Molecular recognition of RsfS by a helical minibinder

A protein surface that mixes aromatic rings, acidic groups and exposed backbone poses a problem of compensation: a partner must cover the nonpolar parts while replacing the water it strips from the polar ones. The ribosomal silencing factor RsfS from Chloroflexota presented such a surface, assembled from helices, strands and loops, to a 77-residue minibinder.

Target sequence: MPGTLFSKYTWQDSPWSNIAINDIIWKEVTAFLEAEEIARLATELASEKQARDVAMLDVRALCSFADYFVICTGDTKRHIEAIWQGIGEVLKTKGVIPHHKEGTPDSGWMLGDFSSVIVHIFAPLERDYYQLDKLWDKATPVVRIQ

Starting binder sequence: MRSRRRDSNDFFLVFEEFVPDVQADDPELTEETAEELEELIEEARENYRQVPANSPEAYLLRRLIEQASELLERLRR

Structure prediction before any mutation:
């Protein structure tokens, strides 16, 4: 089934219309970050927001829809929200916007789907309950903070 | 296939074994692979009904089912 794809309207949206004078330049800028760079940046941003137990996992050998998981813990619903917003704001300045978002700070679990990188932010009880680290215990840890 | 229903990441490991078989041009092998993939999808759907709806496990199973269904569609065209 060919395509679908191409979101031919992507390069014509409003962020484009202000400076989008050259489609080629836009294309190079928006495709700049690789999956590992996105995951490392999300990991650093989570740590800067004082998330606990931050893990960056290489799941390419286990998972066909993503290359890396970034998992971290926030202490309160406000802290979880701050971590999420901090990651999202900086990634947005790099042209990386979540494809999908699930969960809420109130539920103790938030997920950001950045296509090749999946970010999970848990409250402490939910981190222990779901044990996502165990689910992916065959994944290669790339970074572990705290 | 042994013990693949215990862990959610085992579903992904089993699914990854189907990807090379998609490239076979043998119609009989392709249909056998499609039948096995259908069984994997149905097992994943059963697990999906048993996990909490707004959970990381549910998200992962949905993504697996989506990927496996797309692969099955390619096998049958």
């Amino acid at each position: 089934m060919p395509g679908t794809l191409f979101s031919k309207y992507t390069w014509q949206d409003s962020p484009w219309s202000n400076i989008a004078i050259n489609d080629i330049i836009w294309k190079e800028v928006t495709a700049f970050l690789e999956a590992e760079e996105i995951a490392r940046l999300a990991t650093e941003l989570a740590s800067e927001k004082q998330a606990r137990d931050v893990a960056m996992l290489d799941v390419r050998a286990l998972c066909s829809f993503a290359d890396y998981f970034v998992i971290c813990t926030g202490d309160t619903k406000r802290h979880i929200e701050a971590i999420w917003q901090g990651i999202g704001e900086v990634l947005k300045t790099k042209g990386v916007i979540p494809h999908h978002k699930e969960g809420t700070p109130d539920s103790g679990w938030m997920l950001g789907d950045f296509s090749s990188v999946i970010v999970h932010i848990f409250a402490p009880l939910e981190r222990d309950y779901y044990q996502l680290d165990k689910l992916w215990d065959k994944a290669t840890p790339v970074v572990r903070i705290q | 296939m042994r013990s693949r229903r215990r862990d959610s990441n085992d579903f992904f490991l089993v699914f990854e074994e189907f990807v090379p078989d998609v490239q076979a041009d043998d119609p009989e092998l392709t249909e056998e692979t499609a039948e096995e993939l259908e069984e994997l999808i149905e097992e994943a759907r059963e697990n999906y009904r048993q996990v909490p709806a707004n959970s990381p496990e549910a998200y992962l199973l949905r993504r697996l089912i989506e990927q496996a269904s797309e692969l099955l569609e390619r096998l049958r065209r």

All structures and effects on binding were computed rather than measured, and may be mistaken. Each mutant carried one or more substitutions in the binder and was compared with the template, meaning the best design up to that point.

(1) Our model estimated that N9H and F12I, both in helix 1, together boosted binding. Asn9 had touched only target Leu135, whereas histidine also reached Gln131 and hydrogen-bonded to the backbone of Tyr130. Ile12 gave up the contacts of Phe12 with target Phe65 and Trp136, while binder Arg5 gained hydrogen bonds to target Tyr129. The new polar contacts may have outweighed the lost ring. This mutant became the template.

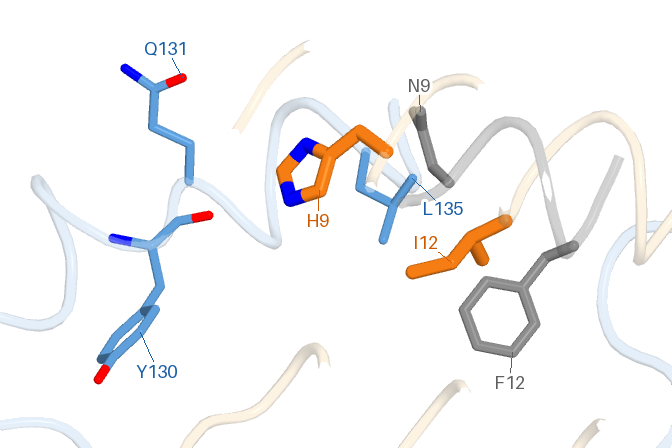
N9H and F12I near target Tyr130, Gln131 and Leu135, with the old binder laid onto the new pose (old side chains gray, new ones orange, target residues blue). Throughout, dashed lines are the polar contacts of just the one model drawn; some don't hold up in repeat predictions, and the text doesn't count them.

(2) With R5I, S55T and E73A in place, predicted binding fell. Arg5 had lain against target Tyr129 and Tyr130, hydrogen-bonding to the former, and isoleucine kept none of this. Thr55 met target Tyr130 as serine had, and position 73 stayed outside the interface, so the missing arginine seemed the likeliest cause.

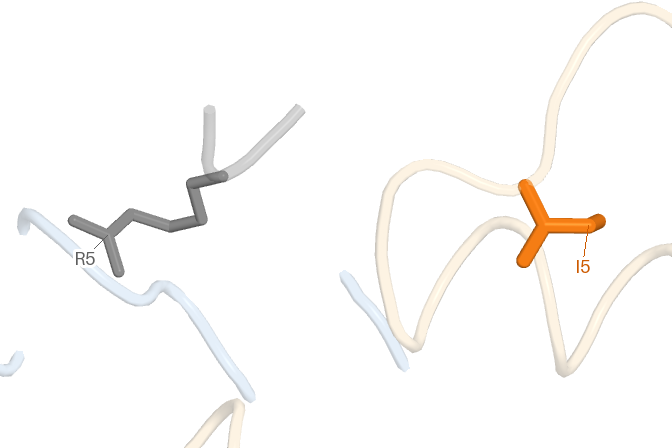
R5I, with the old binder laid onto the new pose and no target residue close enough to draw.

(3) E16D, in helix 1, likely disfavored complex formation. Aspartate, like glutamate, touched target Cys63 and hydrogen-bonded to both the backbone and the hydroxyl of Ser64. The contacts therefore did not explain the loss, although a shorter side chain might have made the same bonds with poorer geometry.

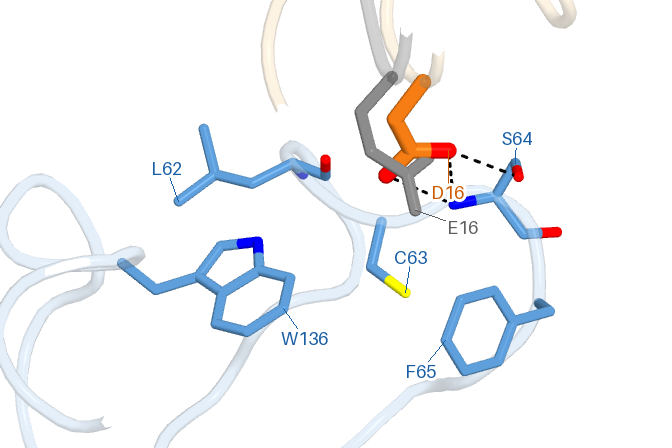
E16D beside target Leu62, Cys63, Ser64, Phe65 and Trp136.

(4) The model estimated that D7E, P20V and Q67K strengthened binding. Position 7 remained out of contact. Unlike proline, Val20 rested against target Cys63 and Ser64, and Lys67 added Ser64 to the Phe65 contact that glutamine had made. Binder Gln23 gained a hydrogen bond to the Ser64 backbone, though His9 lost its bond to target Tyr130. Removing a proline may have let helix 1 fit this target loop more closely. All three substitutions were carried forward.

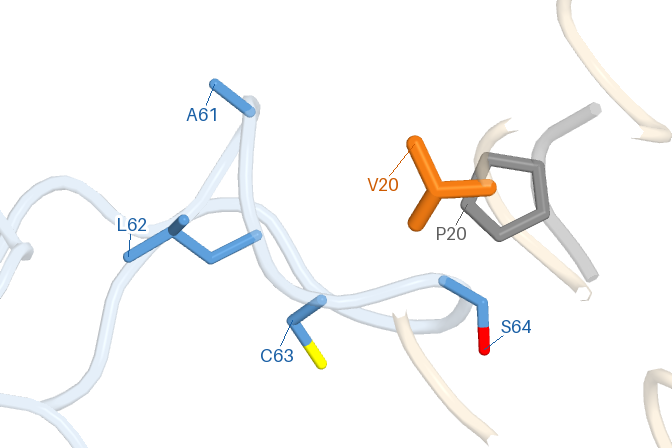
P20V beside target Ala61, Leu62, Cys63 and Ser64.

(5) With L60G, R63G and L64I in helix 3, predicted binding fell steeply, and no reliable complex emerged. In the template, Leu60 had covered target Phe65 and Trp136, Arg63 had touched Phe65 and formed a salt bridge with Asp113, and Leu64 had been peripheral. Glycine could replace neither of the first two side chains and may also have loosened the helix.

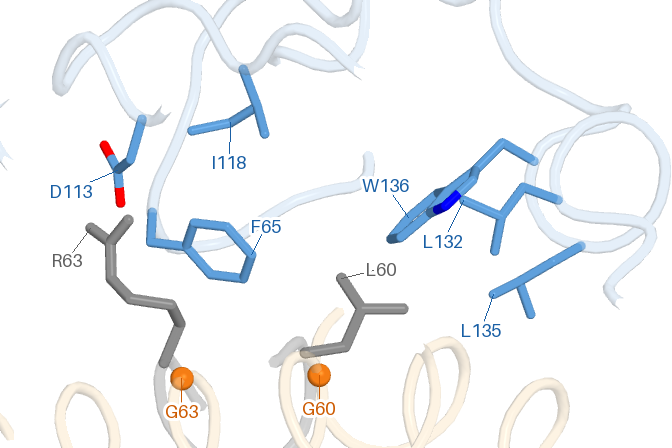
L60G and R63G laid onto the earlier pose, near target Phe65, Asp113, Leu132 and Trp136.

(6) R5K with Y59K likely disfavored complex formation strongly, and the model could not place the binder with confidence. Tyr59 had lain among target Phe65, Trp109, Leu111 and Ile118 while hydrogen-bonding to Asp113. A flexible, charged lysine was plausibly a poor occupant of this largely nonpolar hollow, though the loss of the Arg5 guanidinium beside target Tyr129 may have contributed.

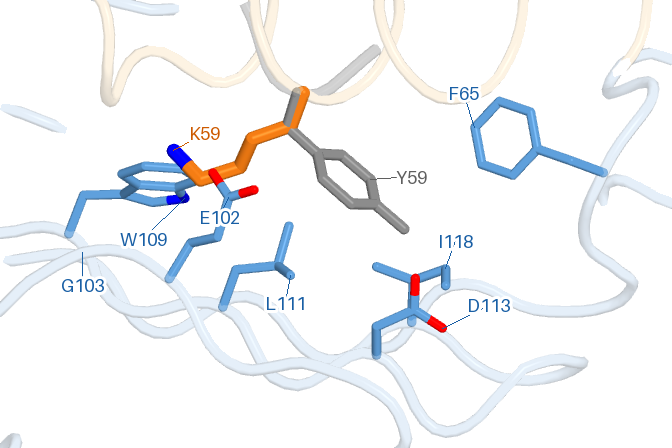
Y59K laid onto the earlier pose, among target Phe65, Trp109, Leu111, Asp113 and Ile118.

(7) Our model estimated that M1F, R62M and R63I greatly diminished binding. Binder Arg62 and Arg63 had formed salt bridges with target Glu102 and Asp113, respectively. Both bridges vanished and the binder settled in a different position, although Ile63 still touched target Phe65. Phe1 found no lasting partner. Nonpolar side chains probably left the two carboxylates poorly compensated.

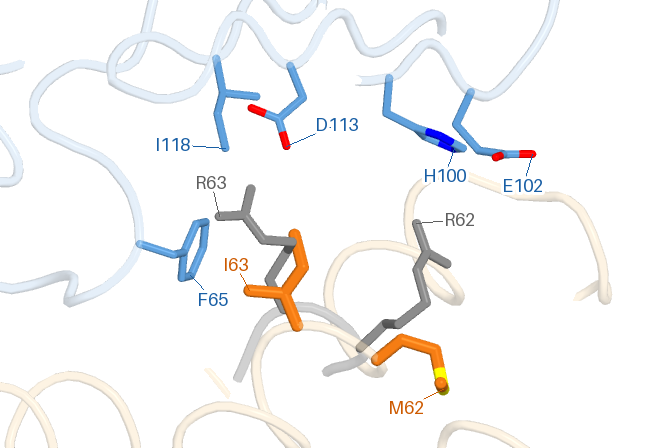
R63I and R62M near target Phe65, Glu102 and Asp113.

(8) With Y59F and L64F in place, computed binding declined. Lacking the hydroxyl, Phe59 lost the hydrogen bond to target Asp113, and it also lost touch with Trp109. Phe64, like leucine, only grazed target Ser64 and Phe65. Either a less complete fit at position 59 or unproductive bulk at 64 could have been responsible.

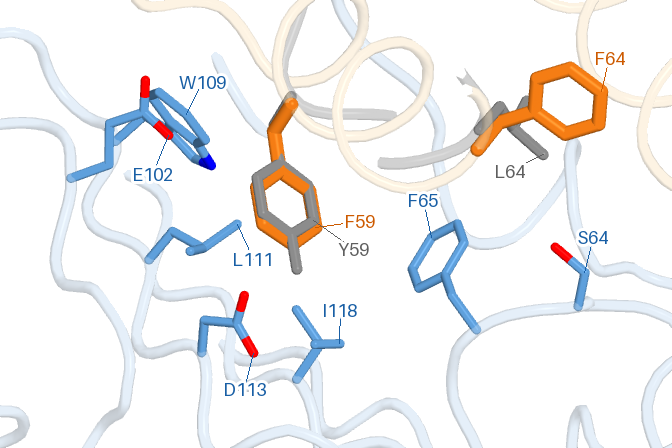
Y59F and L64F near target Ser64, Phe65, Trp109, Leu111 and Asp113.

(9) N54A, L60I and R62P likely worked strongly against complex formation. Position 54 stayed marginal. The β-branched Ile60 abandoned target Phe65 and Trp136 and merely brushed Leu132 and Leu135. Proline removed the salt bridge from Arg62 to target Glu102 and, having no amide hydrogen, may have distorted helix 3 as well.

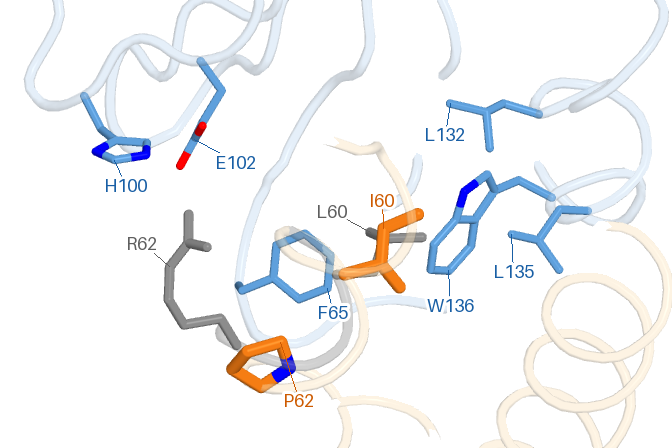
L60I and R62P near target Phe65, Glu102, Leu132, Leu135 and Trp136.

(10) The model estimated that L64A alone improved binding. Leucine had only skimmed the target, whereas the smaller alanine sat against its Phe65. Binder Leu60 also reached target Phe69, and Arg63 gained a hydrogen bond to the Phe65 backbone. Removing bulk apparently let helix 3 seat more closely, and this mutant became the template.

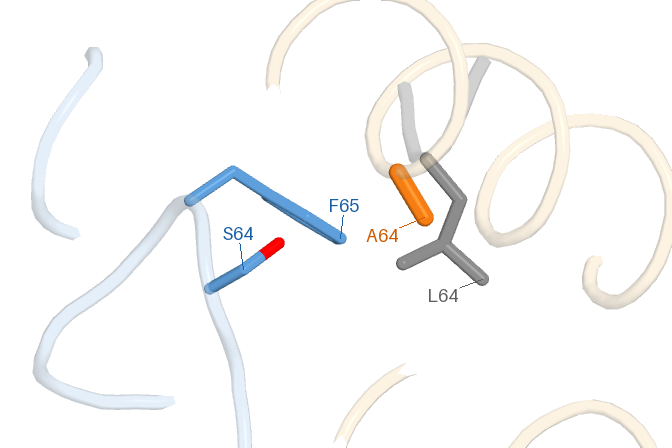
L64A beside target Ser64 and Phe65.

(11) With P56F, L60N and R63V in place, predicted binding dropped sharply, leaving no credible docked structure. Pro56, at the start of helix 3, had nestled among target Trp109, Phe122, Tyr130 and Leu132, where phenylalanine may have been too large. Asparagine brought a polar amide to the aromatic patch that Leu60 had covered, and valine could not pair with target Asp113. Any of these might have sufficed.

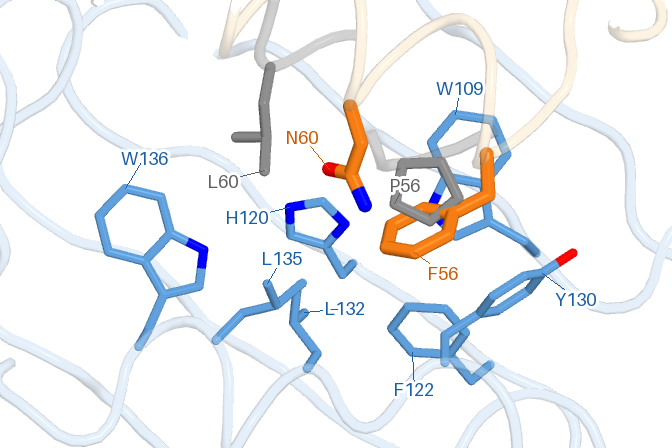
P56F and L60N near target Trp109, Phe122, Tyr130, Leu132 and Trp136.

(12) R5L, E16V and Y59F together likely disfavored complex formation. Leu5 still lay against target Tyr129 and Tyr130, Val16 touched Cys63 and Trp136, and Phe59 retained part of the tyrosine's nonpolar contact. However, the hydrogen bonds from these positions to target Tyr129, Ser64 and Asp113 were all gone, and hydrophobic contact seemingly did not repay them.

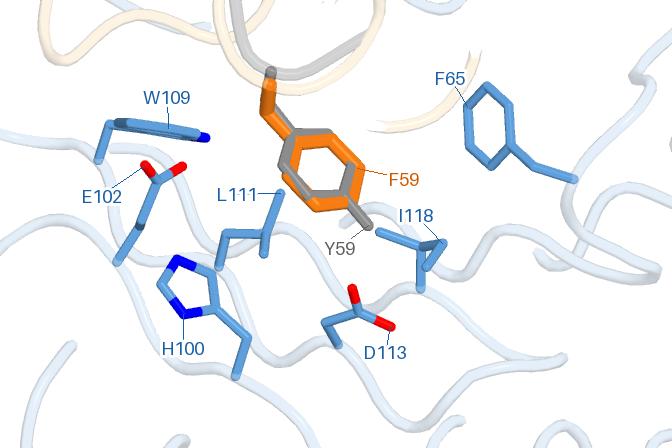
Y59F among target Phe65, Trp109, Leu111, Asp113 and Ile118.

(13) Our model estimated that R2D and E16I weakened binding severely. Arg2 had scarcely reached target Gln131, and aspartate made no lasting contact. Ile16 exchanged the glutamate's hydrogen bonds to target Ser64 for contact with Cys63 and Trp136, while binder Gln23 and Arg5 each lost a bond to the target backbone. Helix 1 appeared to have lost its polar anchoring, which a new salt bridge from binder Glu17 to target Lys138 did not offset.

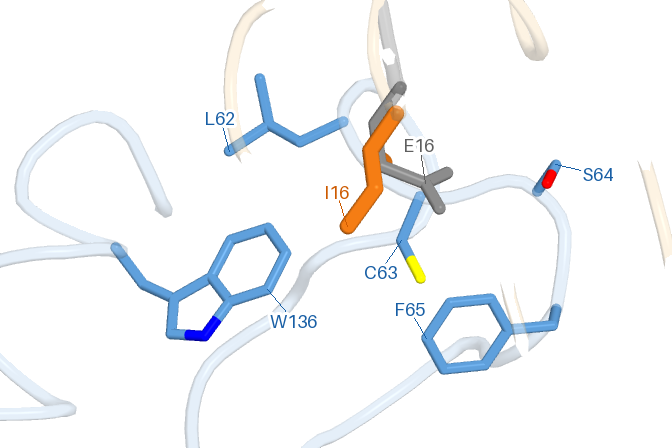
E16I beside target Cys63, Ser64 and Trp136.

(14) With E16Y, R62D and A64V in place, predicted binding fell. Tyr16 spread over target Leu62, Cys63, Phe65 and Trp136 but gave up the hydrogen bonds to Ser64. Asp62 could not pair with the like-charged target Glu102, and Val64 met target Phe65 less well than alanine had. The broader ring contact probably could not cover these losses.

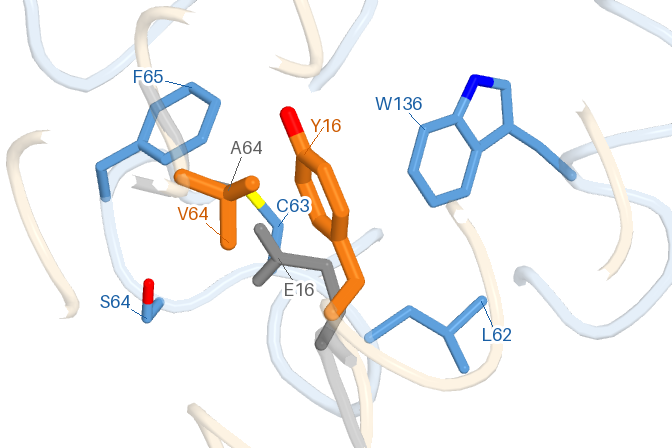
E16Y and A64V near target Leu62, Cys63, Ser64, Phe65 and Trp136.

(15) V20D with Y59P likely disfavored complex formation by a wide margin. Asp20 made only glancing contact with the target loop that valine had covered. Pro59 still touched target Trp109 and Leu111 but no longer reached Phe65, Asp113 or Ile118. A partly emptied hollow and a strained helix were both plausible causes.

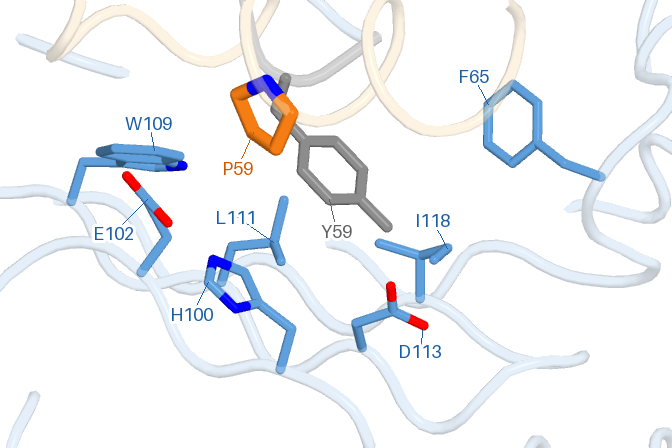
Y59P among target Phe65, Trp109, Leu111, Asp113 and Ile118.

(16) The model estimated that N54G, S55T and L60M enhanced binding. In the loop before helix 3, position 54 remained marginal, but Thr55 made firm contact with target Tyr130, which serine had only skirted. Met60 kept target Phe65 and Trp136 and exchanged Phe69 for Leu135, perhaps because its unbranched chain adapted to the patch. Credit could not be divided, particularly as S55T had also appeared in the weaker mutant 2. All three substitutions entered the template.

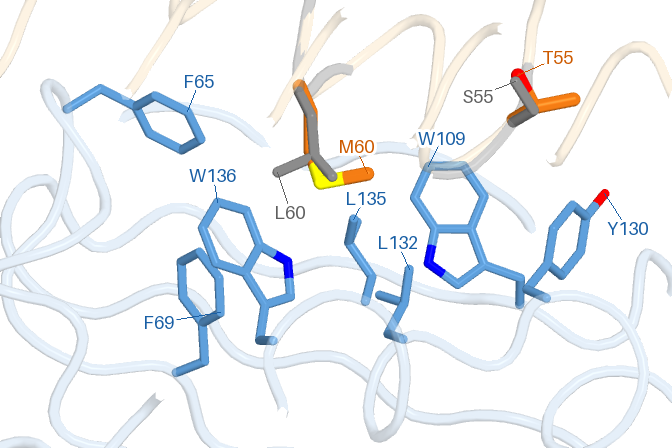
L60M and S55T near target Phe65, Tyr130, Leu135 and Trp136.

(17) With Q23R, A44G and K67A in place, predicted binding stayed about level. Arg23 preserved the glutamine's hydrogen bond to the backbone of target Ser64 and added one to that of Arg60. Position 44, in helix 2, lay away from the target, and Ala67 touched target Ser64 and Phe65 as lysine had. The substitutions seemed tolerated but were not retained.

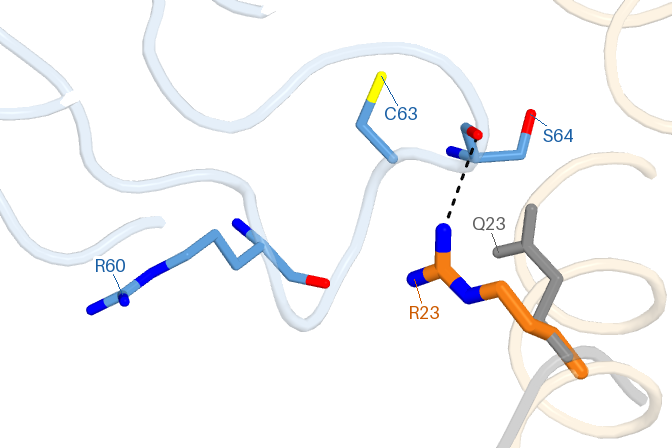
Q23R beside target Arg60, Cys63 and Ser64.

(18) Y59W likely left complex formation essentially unaffected. The indole kept contact with target Glu102, Trp109, Leu111 and Ile118 and exchanged His100 for Phe65, but made no hydrogen bond to Asp113. That bond was thus apparently dispensable when a larger ring filled the hollow. The template kept its tyrosine.

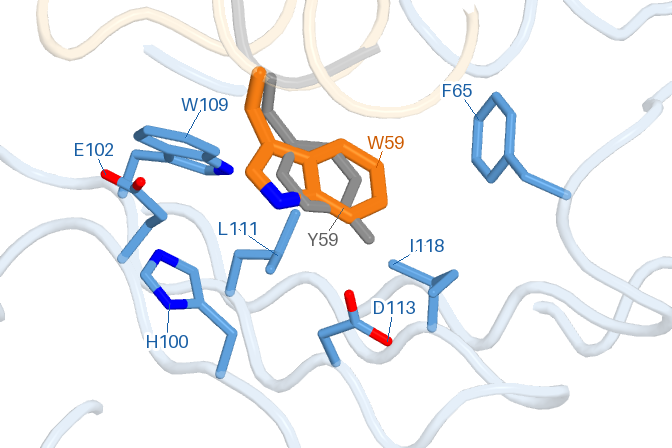
Y59W among target Phe65, Glu102, Trp109, Leu111, Asp113 and Ile118.

Mutant 16 was the best design overall, with a confidently modelled interface and far better predicted binding than the starting sequence. It combined D7E, N9H, F12I, P20V, N54G, S55T, L60M, L64A and Q67K.

Final binder sequence: MRSRRRESHDFILVFEEFVVDVQADDPELTEETAEELEELIEEARENYRQVPAGTPEAYMLRRAIEKASELLERLRR

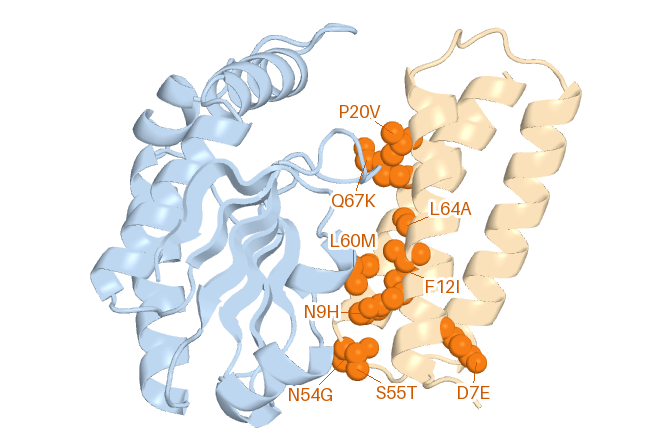
The final complex, with the target pale blue, the binder pale orange and the side chains that differ from the start shown as orange spheres.

The predictions favored a nonpolar core on helix 3: compact Pro56 among the target's aromatic rings, tyrosine or tryptophan at 59 over target Trp109 and Leu111, methionine or leucine at 60 against target Phe65 and Trp136, and a small alanine at 64. Beside this core, they favored arginines at 62 and 63 to pair with target Glu102 and Asp113. On helix 1, they favored Arg5 at target Tyr129, together with Glu16, Val20 and a hydrogen-bond donor at 23 around target Ser64.

The models argued against shortening Glu16, trading the polar anchors for hydrophobic groups, adding bulk at 64, or putting glycine or proline into the contact face of helix 3 beyond its start. Most of these preferences were inferred from combined substitutions, since only E16D, L64A and Y59W were examined alone.